# Substitutions in a minibinder against a WXG100 family protein

The starting design was an 88-residue minibinder whose two helices lay along a largely helical target, a WXG100 family type VII secretion target from the Terrabacteria group.

Target sequence: MTDSGFVLADIDKLVQFEKKSEEAIEEFDAIKKEFERINETLLSKWKGEGADAYRQETDNILANIGGIRDVLDAINNGAVKAIKESYLKLDEELGKFNRTPHVDREDG

Starting design: DDDEELMKLFEKFLKLNEKFQDQIDEMINDLKIIIRIFKKRKPNEEDIINLMNAIDEVRELRKSLRKVGGILRALLRMIEEEEEKEEE

Here is the predicted structure of the unmutated complex.
């Protein structure tokens, strides 16, 4: 069961990543809201080259949060989901055919 | 009063910015682990590209957060220096 134990540990890491990425996106959204509130107040009063630089970088932050969300969604709903489903199918098939170790049940 | 509220908002954001950068560092490390797992399973090229894009996006976010933090720290230092002059 060494191979199954190794695959299971990988699946645990994928599940942990999926959970941590979802939690991180929620915190990114909270920071985005704080940014928008601070930006509205600050930039109504603050003008000049420093304020322009700040505006540019906060715009970059907002865009990057959106980009990160899109890519993490693609990973979690695509590749991570596919690997988890493949593992579950493999584990189910091994349970059906490998009840006794080294029995050749590959009825090809 | 308005200036004090604004300074509190800057300080709150700077603390969130630092915590955010720590989370970004963890996410980068996690993505590297995921890449190793995908390589063990011989993933298609799209999976690797998506993971590399995620790392790039997270690095760009960290870069922007560091720039904003630097700008806000410089602004707070300037405001504190002006307040010291007025009190003297």

Binder helix 1 ran from target L42 past F35, F28 and F17 to F6. Helix 2 returned along target I75, I68, I61 and Y54 to the loop residue W46, and salt bridges flanked this mostly hydrophobic interface. All structures and outcomes were computed, and none was confirmed experimentally.

Each mutant was made from and compared with the working design, initially the starting sequence. Substitutions were carried forward only where stated.

## E26P and D30H

E26P with D30H was predicted to harm binding. In helix 1, E26 had grazed target K20, while D30 had formed a salt bridge with it and packed against target F17. The mutant could not be placed reliably. Proline may have distorted the helix, and histidine would be unlikely to preserve the bridge.

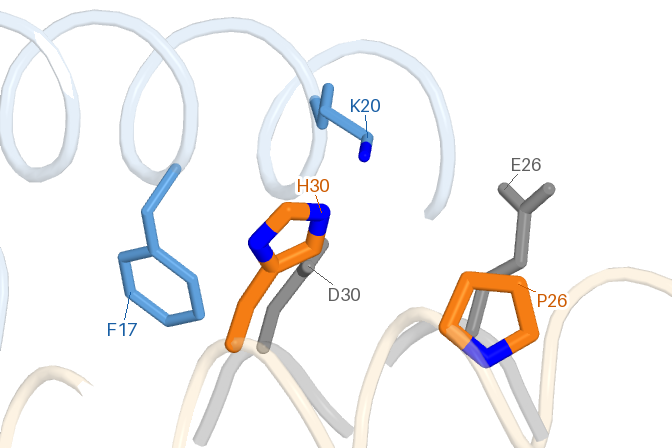
D30H and E26P overlaid on the earlier pose near target F17 and K20, with old side chains gray, new ones orange and target residues blue. These views use one predicted model apiece and draw its polar contacts as dashes; some don't hold up in repeat predictions, and the text doesn't count them.

## L6R and F20T

For L6R with F20T, the predicted effect on binding was unfavorable. In helix 1, L6 had contacted target L42, and F20 target F28 and I31. No dependable pose emerged. Both substitutions put polar groups at hydrophobic contacts, but their effects could not be separated.

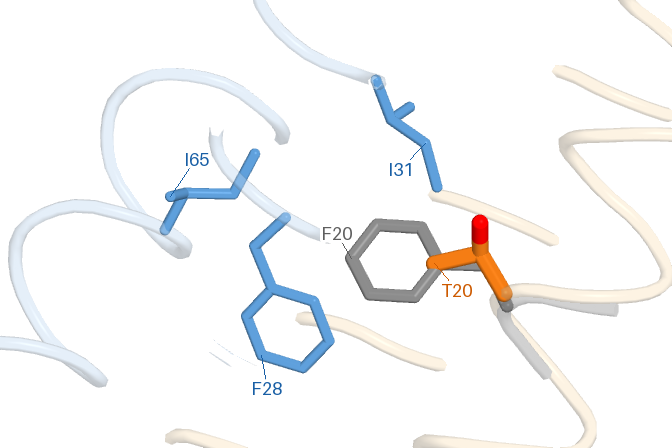
F20T overlaid on the earlier pose, with target F28, I31 and I65.

## I37T

I37T was predicted to weaken engagement with the target. Late in helix 1, I37 had rested against target D10, K13 and L14, whereas the mutant's placement was uncertain. The smaller, more polar threonine probably covered the leucine and the lysine's aliphatic stem less well.

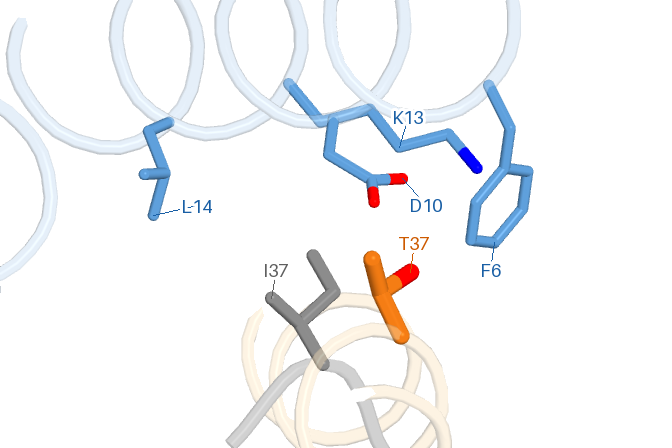
I37T with target F6, D10, K13 and L14.

## V68A

Following V68A, the modelled complex was about equally stable. In helix 2, valine had packed against target Y54, E57 and I61, which alanine only brushed. Binder K67 lost its salt bridge to target E57, while binder I37 gained contact with target F6. Valine's bulk appeared dispensable.

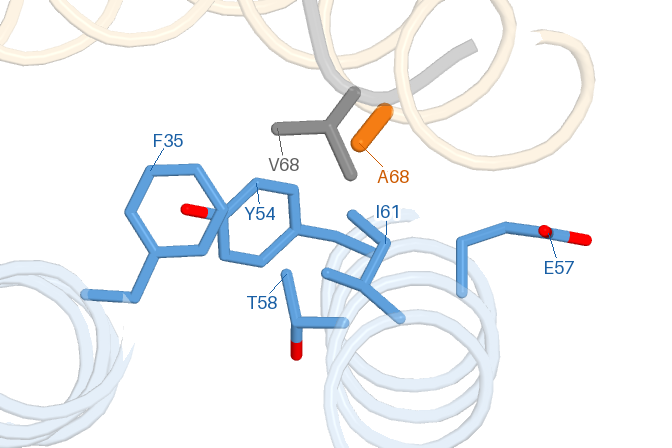
V68A with target F35, Y54, E57, T58 and I61.

## I37K and N50E

I37K with N50E impaired predicted binding, and no reliable pose was found. N50, in helix 2, had only skimmed target V71 and I75. As with I37T, losing isoleucine beside target L14 was a plausible cause, although N50E may have contributed.

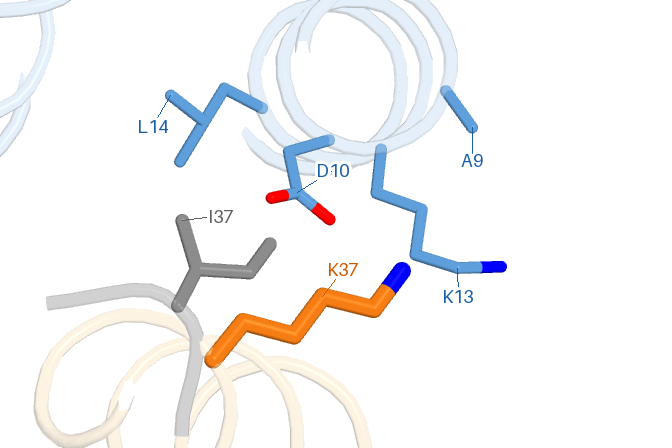
I37K overlaid on the earlier pose, with target A9, D10, K13 and L14.

## E57L and V58A

E57L with V58A was inconsequential for predicted binding. In helix 2, leucine packed against target G67, I68 and V71, which glutamate had scarcely reached, while alanine gave up most of valine's contact with target I68. The gain and loss may have cancelled.

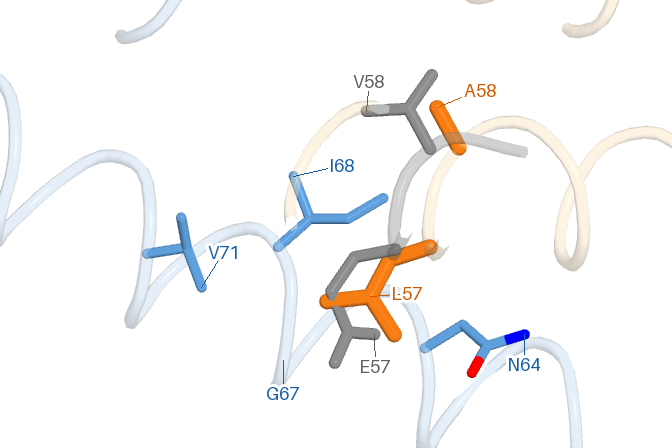
E57L and V58A with target N64, G67, I68 and V71.

## L61K and K67N

For L61K with K67N, the computed verdict was strongly unfavorable. In helix 2, L61 had nestled among target I61, N64, I65 and I68, and K67 had paired with target E57. The mutant had no well-defined placement. Burying a charge among isoleucines while removing a salt bridge could explain the large decline.

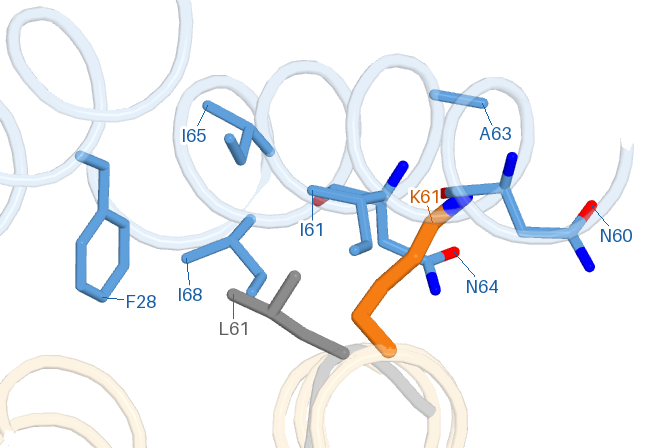
L61K overlaid on the earlier pose, with target F28, I61, N64, I65 and I68.

## L9E and F10Y

With L9E and F10Y, predicted engagement probably faded. In helix 1, L9 had grazed target R37 and I38; glutamate formed a salt bridge with the former and packed against the latter. Tyrosine kept phenylalanine's contact with target L42. Binder K40 and L72, however, lost contact with target F6 and Y54, respectively, perhaps outweighing the gains.

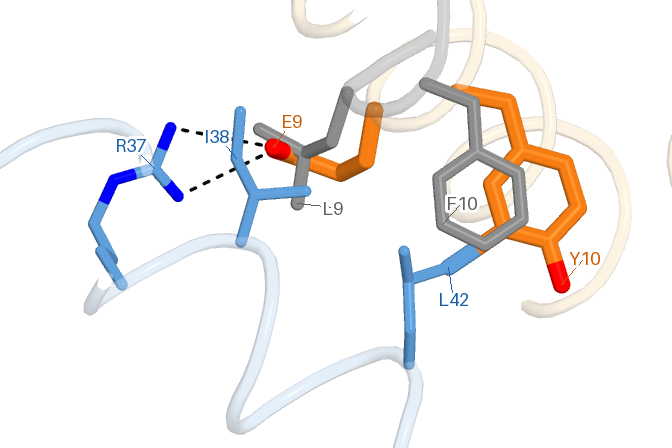
L9E and F10Y with target R37, I38 and L42.

## I24K and L72K

Following I24K and L72K, the complex was predicted to be far less stable, and its arrangement was uncertain. I24 in helix 1 had lightly touched target F28, and L72 in helix 2 had packed against target Y54. Either lysine may have been costly to shield from water.

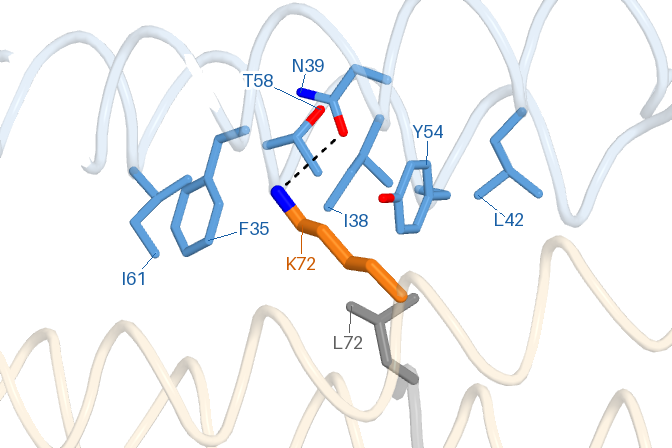
L72K with target F35, I38, L42, Y54 and I61.

## I24L

I24L made little difference to predicted binding. Leucine packed against target F28, which isoleucine had only brushed, suggesting that either aliphatic shape sufficed.

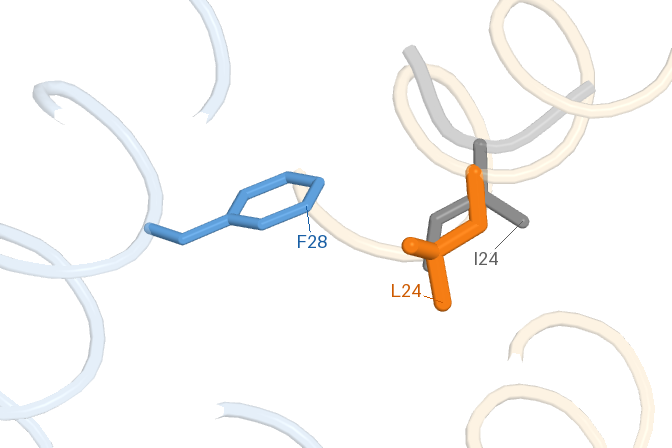
I24L with target F28.

## V68F and L75E

V68F with L75E had little consequence for predicted binding. Phenylalanine kept valine's contacts and added target F35 and T58, while glutamate lay against target W46 as leucine had. Together with V68A, this suggested that binder position 68 tolerated a range of sizes, although the paired substitutions may have offset each other.

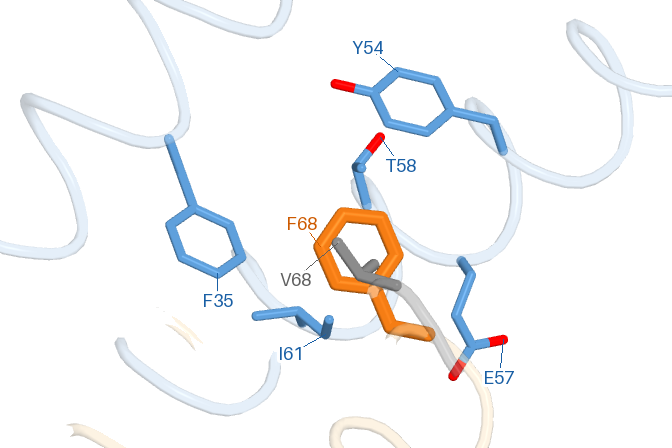
V68F with target F35, Y54, E57, T58 and I61.

## F13Y

For F13Y, the predicted effect on binding was neutral. This helix 1 ring stayed against target F35 and I38 and, as tyrosine, also reached target Y54. The hydroxyl was apparently accommodated without benefit.

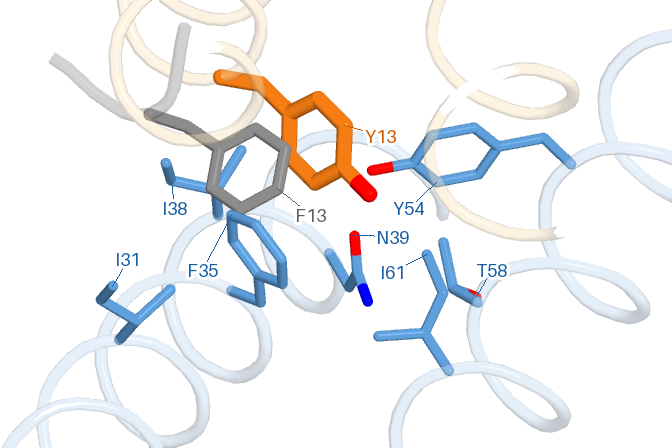
F13Y with target I31, F35, I38 and Y54.

## E57R and L61V

With E57R and L61V, modelled engagement remained steady. Arginine packed against target G67, which glutamate had grazed. Valine retained leucine's contacts with target N64 and I68 but not I61 and I65. A smaller residue that remained hydrophobic thus seemed acceptable at binder position 61.

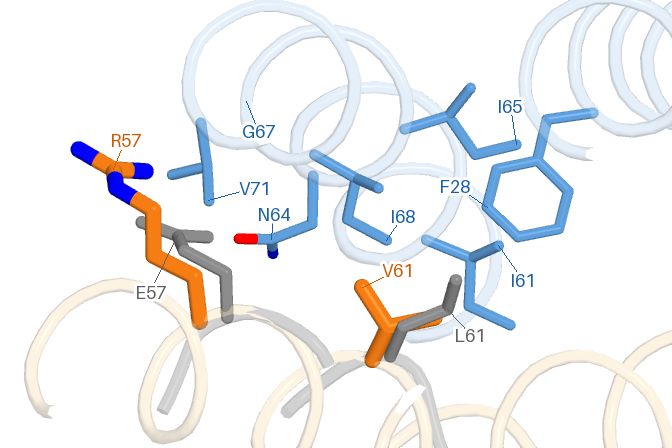
L61V and E57R with target I61, N64, I65, G67 and I68.

## M27E and A54L

Following M27E and A54L, the computed complex was less stable and lacked a trustworthy pose. M27 in helix 1 had contacted target F28 and L72, while A54 in helix 2 had skimmed target V71 and I75. A carboxylate in the hydrophobic patch, or crowding by leucine, may have been responsible.

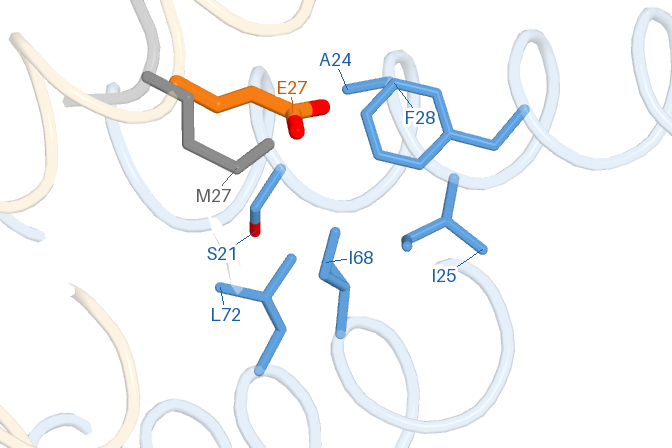
M27E overlaid on the earlier pose, with target A24, F28, I68 and L72.

## F13G and E57Y

F13G with E57Y improved predicted binding, and both entered the working design. Glycine gave up most of the packing against target F35 and I38. Tyrosine replaced glutamate's glancing contacts by lying against target N64, G67 and I68 and hydrogen bonding to the N64 backbone. Target G67, lacking a side chain, plausibly left room for the ring. Binder F10 also reached target W46, and neither substitution could be credited alone.

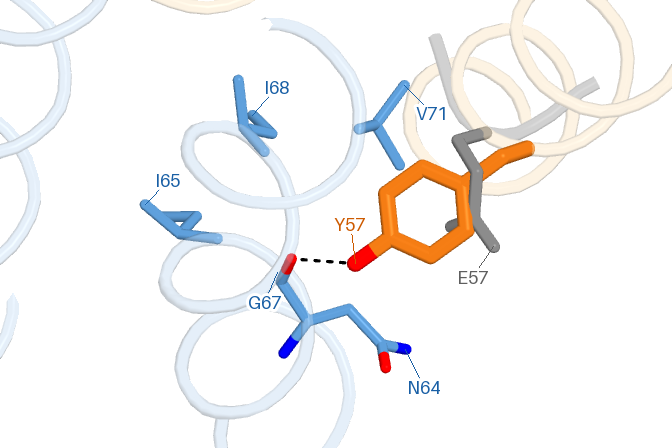
E57Y with target N64, I65, G67, I68 and V71.

## F10L and K42G

F10L with K42G was harmful to predicted binding. Leucine kept phenylalanine's contact with target L42 but not W46. Binder position 42, in the connecting loop, made no persistent target contact before or after. The contacts did not settle the cause, and glycine may have loosened the loop.

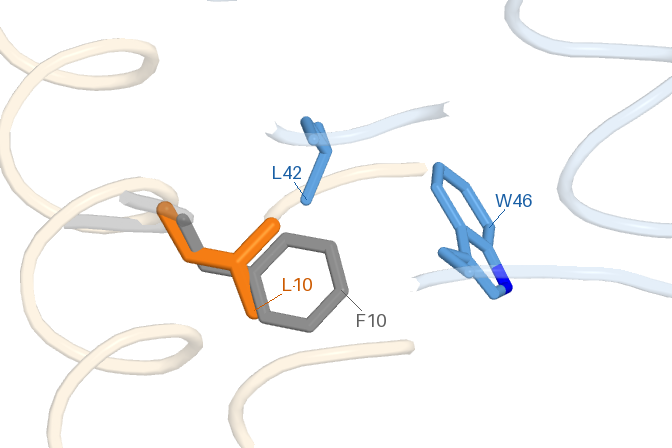
F10L with target L42 and W46.

## F20A

For F20A, the computed verdict was favorable, and the substitution was carried forward. Phenylalanine had contacted target F28, I31 and I65. Alanine retained only I31, while binder L61 regained a contact with target I65 lost on introducing F13G and E57Y. Removing the ring may have let the helices settle better against the target.

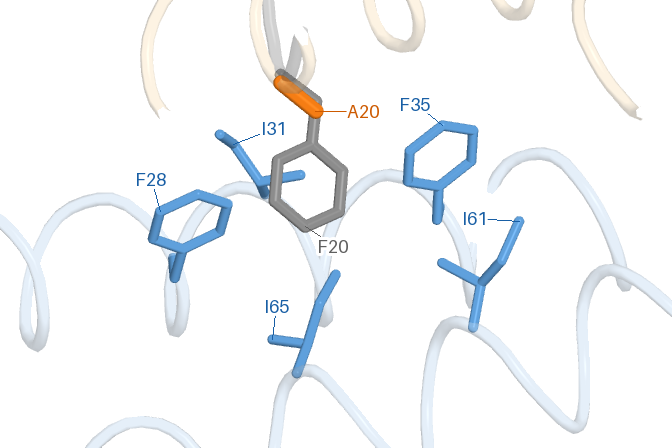
F20A with target F28, I31, F35, I61 and I65.

## A20M and Y57Q

With A20M and Y57Q, predicted engagement faded sharply. Methionine kept alanine's contact with target I31 and added F28. Tyrosine had packed against target N64, G67 and V71 and hydrogen bonded to the N64 and G67 backbones; glutamine offered only a hydrogen bond to the target I68 backbone. Lost ring packing and renewed bulk at binder position 20 may both have mattered.

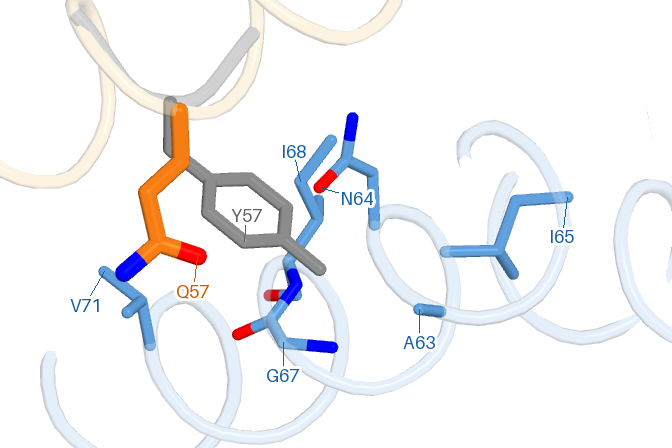
Y57Q with target N64, G67, I68 and V71.

## F10A and M27F

F10A with M27F improved predicted binding, and both were retained. F27 kept methionine's contacts with target F28 and L72 and added I68, plausibly filling that hydrophobic patch more fully. A10 relinquished target L42 and W46, while binder L6 and L65 gained target K45 and F35, respectively. The contributions were not separated, but a ring at binder position 10 was evidently unnecessary here.

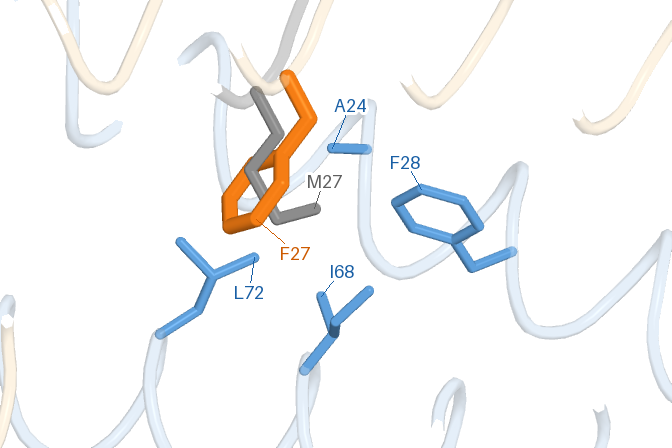
M27F with target A24, F28, I68 and L72.

## Final design and target preferences

The best design combined F10A, F13G, F20A, M27F and E57Y. Its interface was modelled with confidence, and it was predicted to bind far better than the starting design.

Final sequence: DDDEELMKLAEKGLKLNEKAQDQIDEFINDLKIIIRIFKKRKPNEEDIINLMNAIDYVRELRKSLRKVGGILRALLRMIEEEEEKEEE

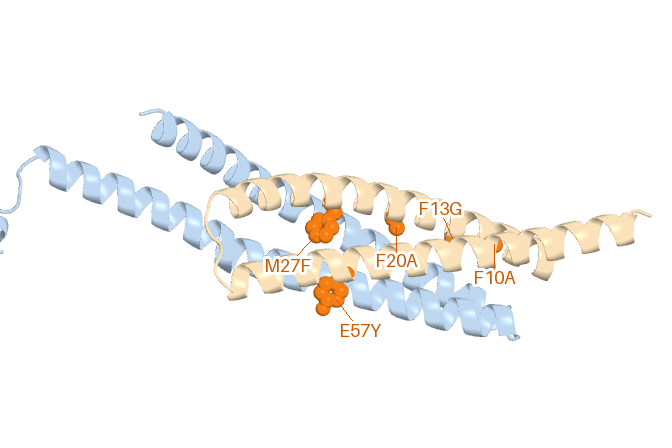
The final complex, with the target pale blue, the binder pale orange and side chains that differ from the start as orange spheres.

The predictions favored hydrophobic coverage along both binder helices, with bulk placed selectively. The preferred combination had phenylalanine at binder position 27, against target F28, I68 and L72, and tyrosine at 57, over target G67. It had small residues at binder positions 10, 13 and 20, although only alanine at 20 showed a benefit in isolation. Binder I37, L61 and L72 supplied aliphatic packing around target L14, I61 and Y54, respectively, while binder K40 and K67 paired with target D10 and E57.

The predictions disfavored polar residues at binder position 37. On the less direct evidence of paired substitutions, they also disfavored charges at 24, 27, 61 or 72, proline within helix 1, and glutamine in place of Y57. Extra contact alone, as with I24L or F13Y, did not improve predicted binding.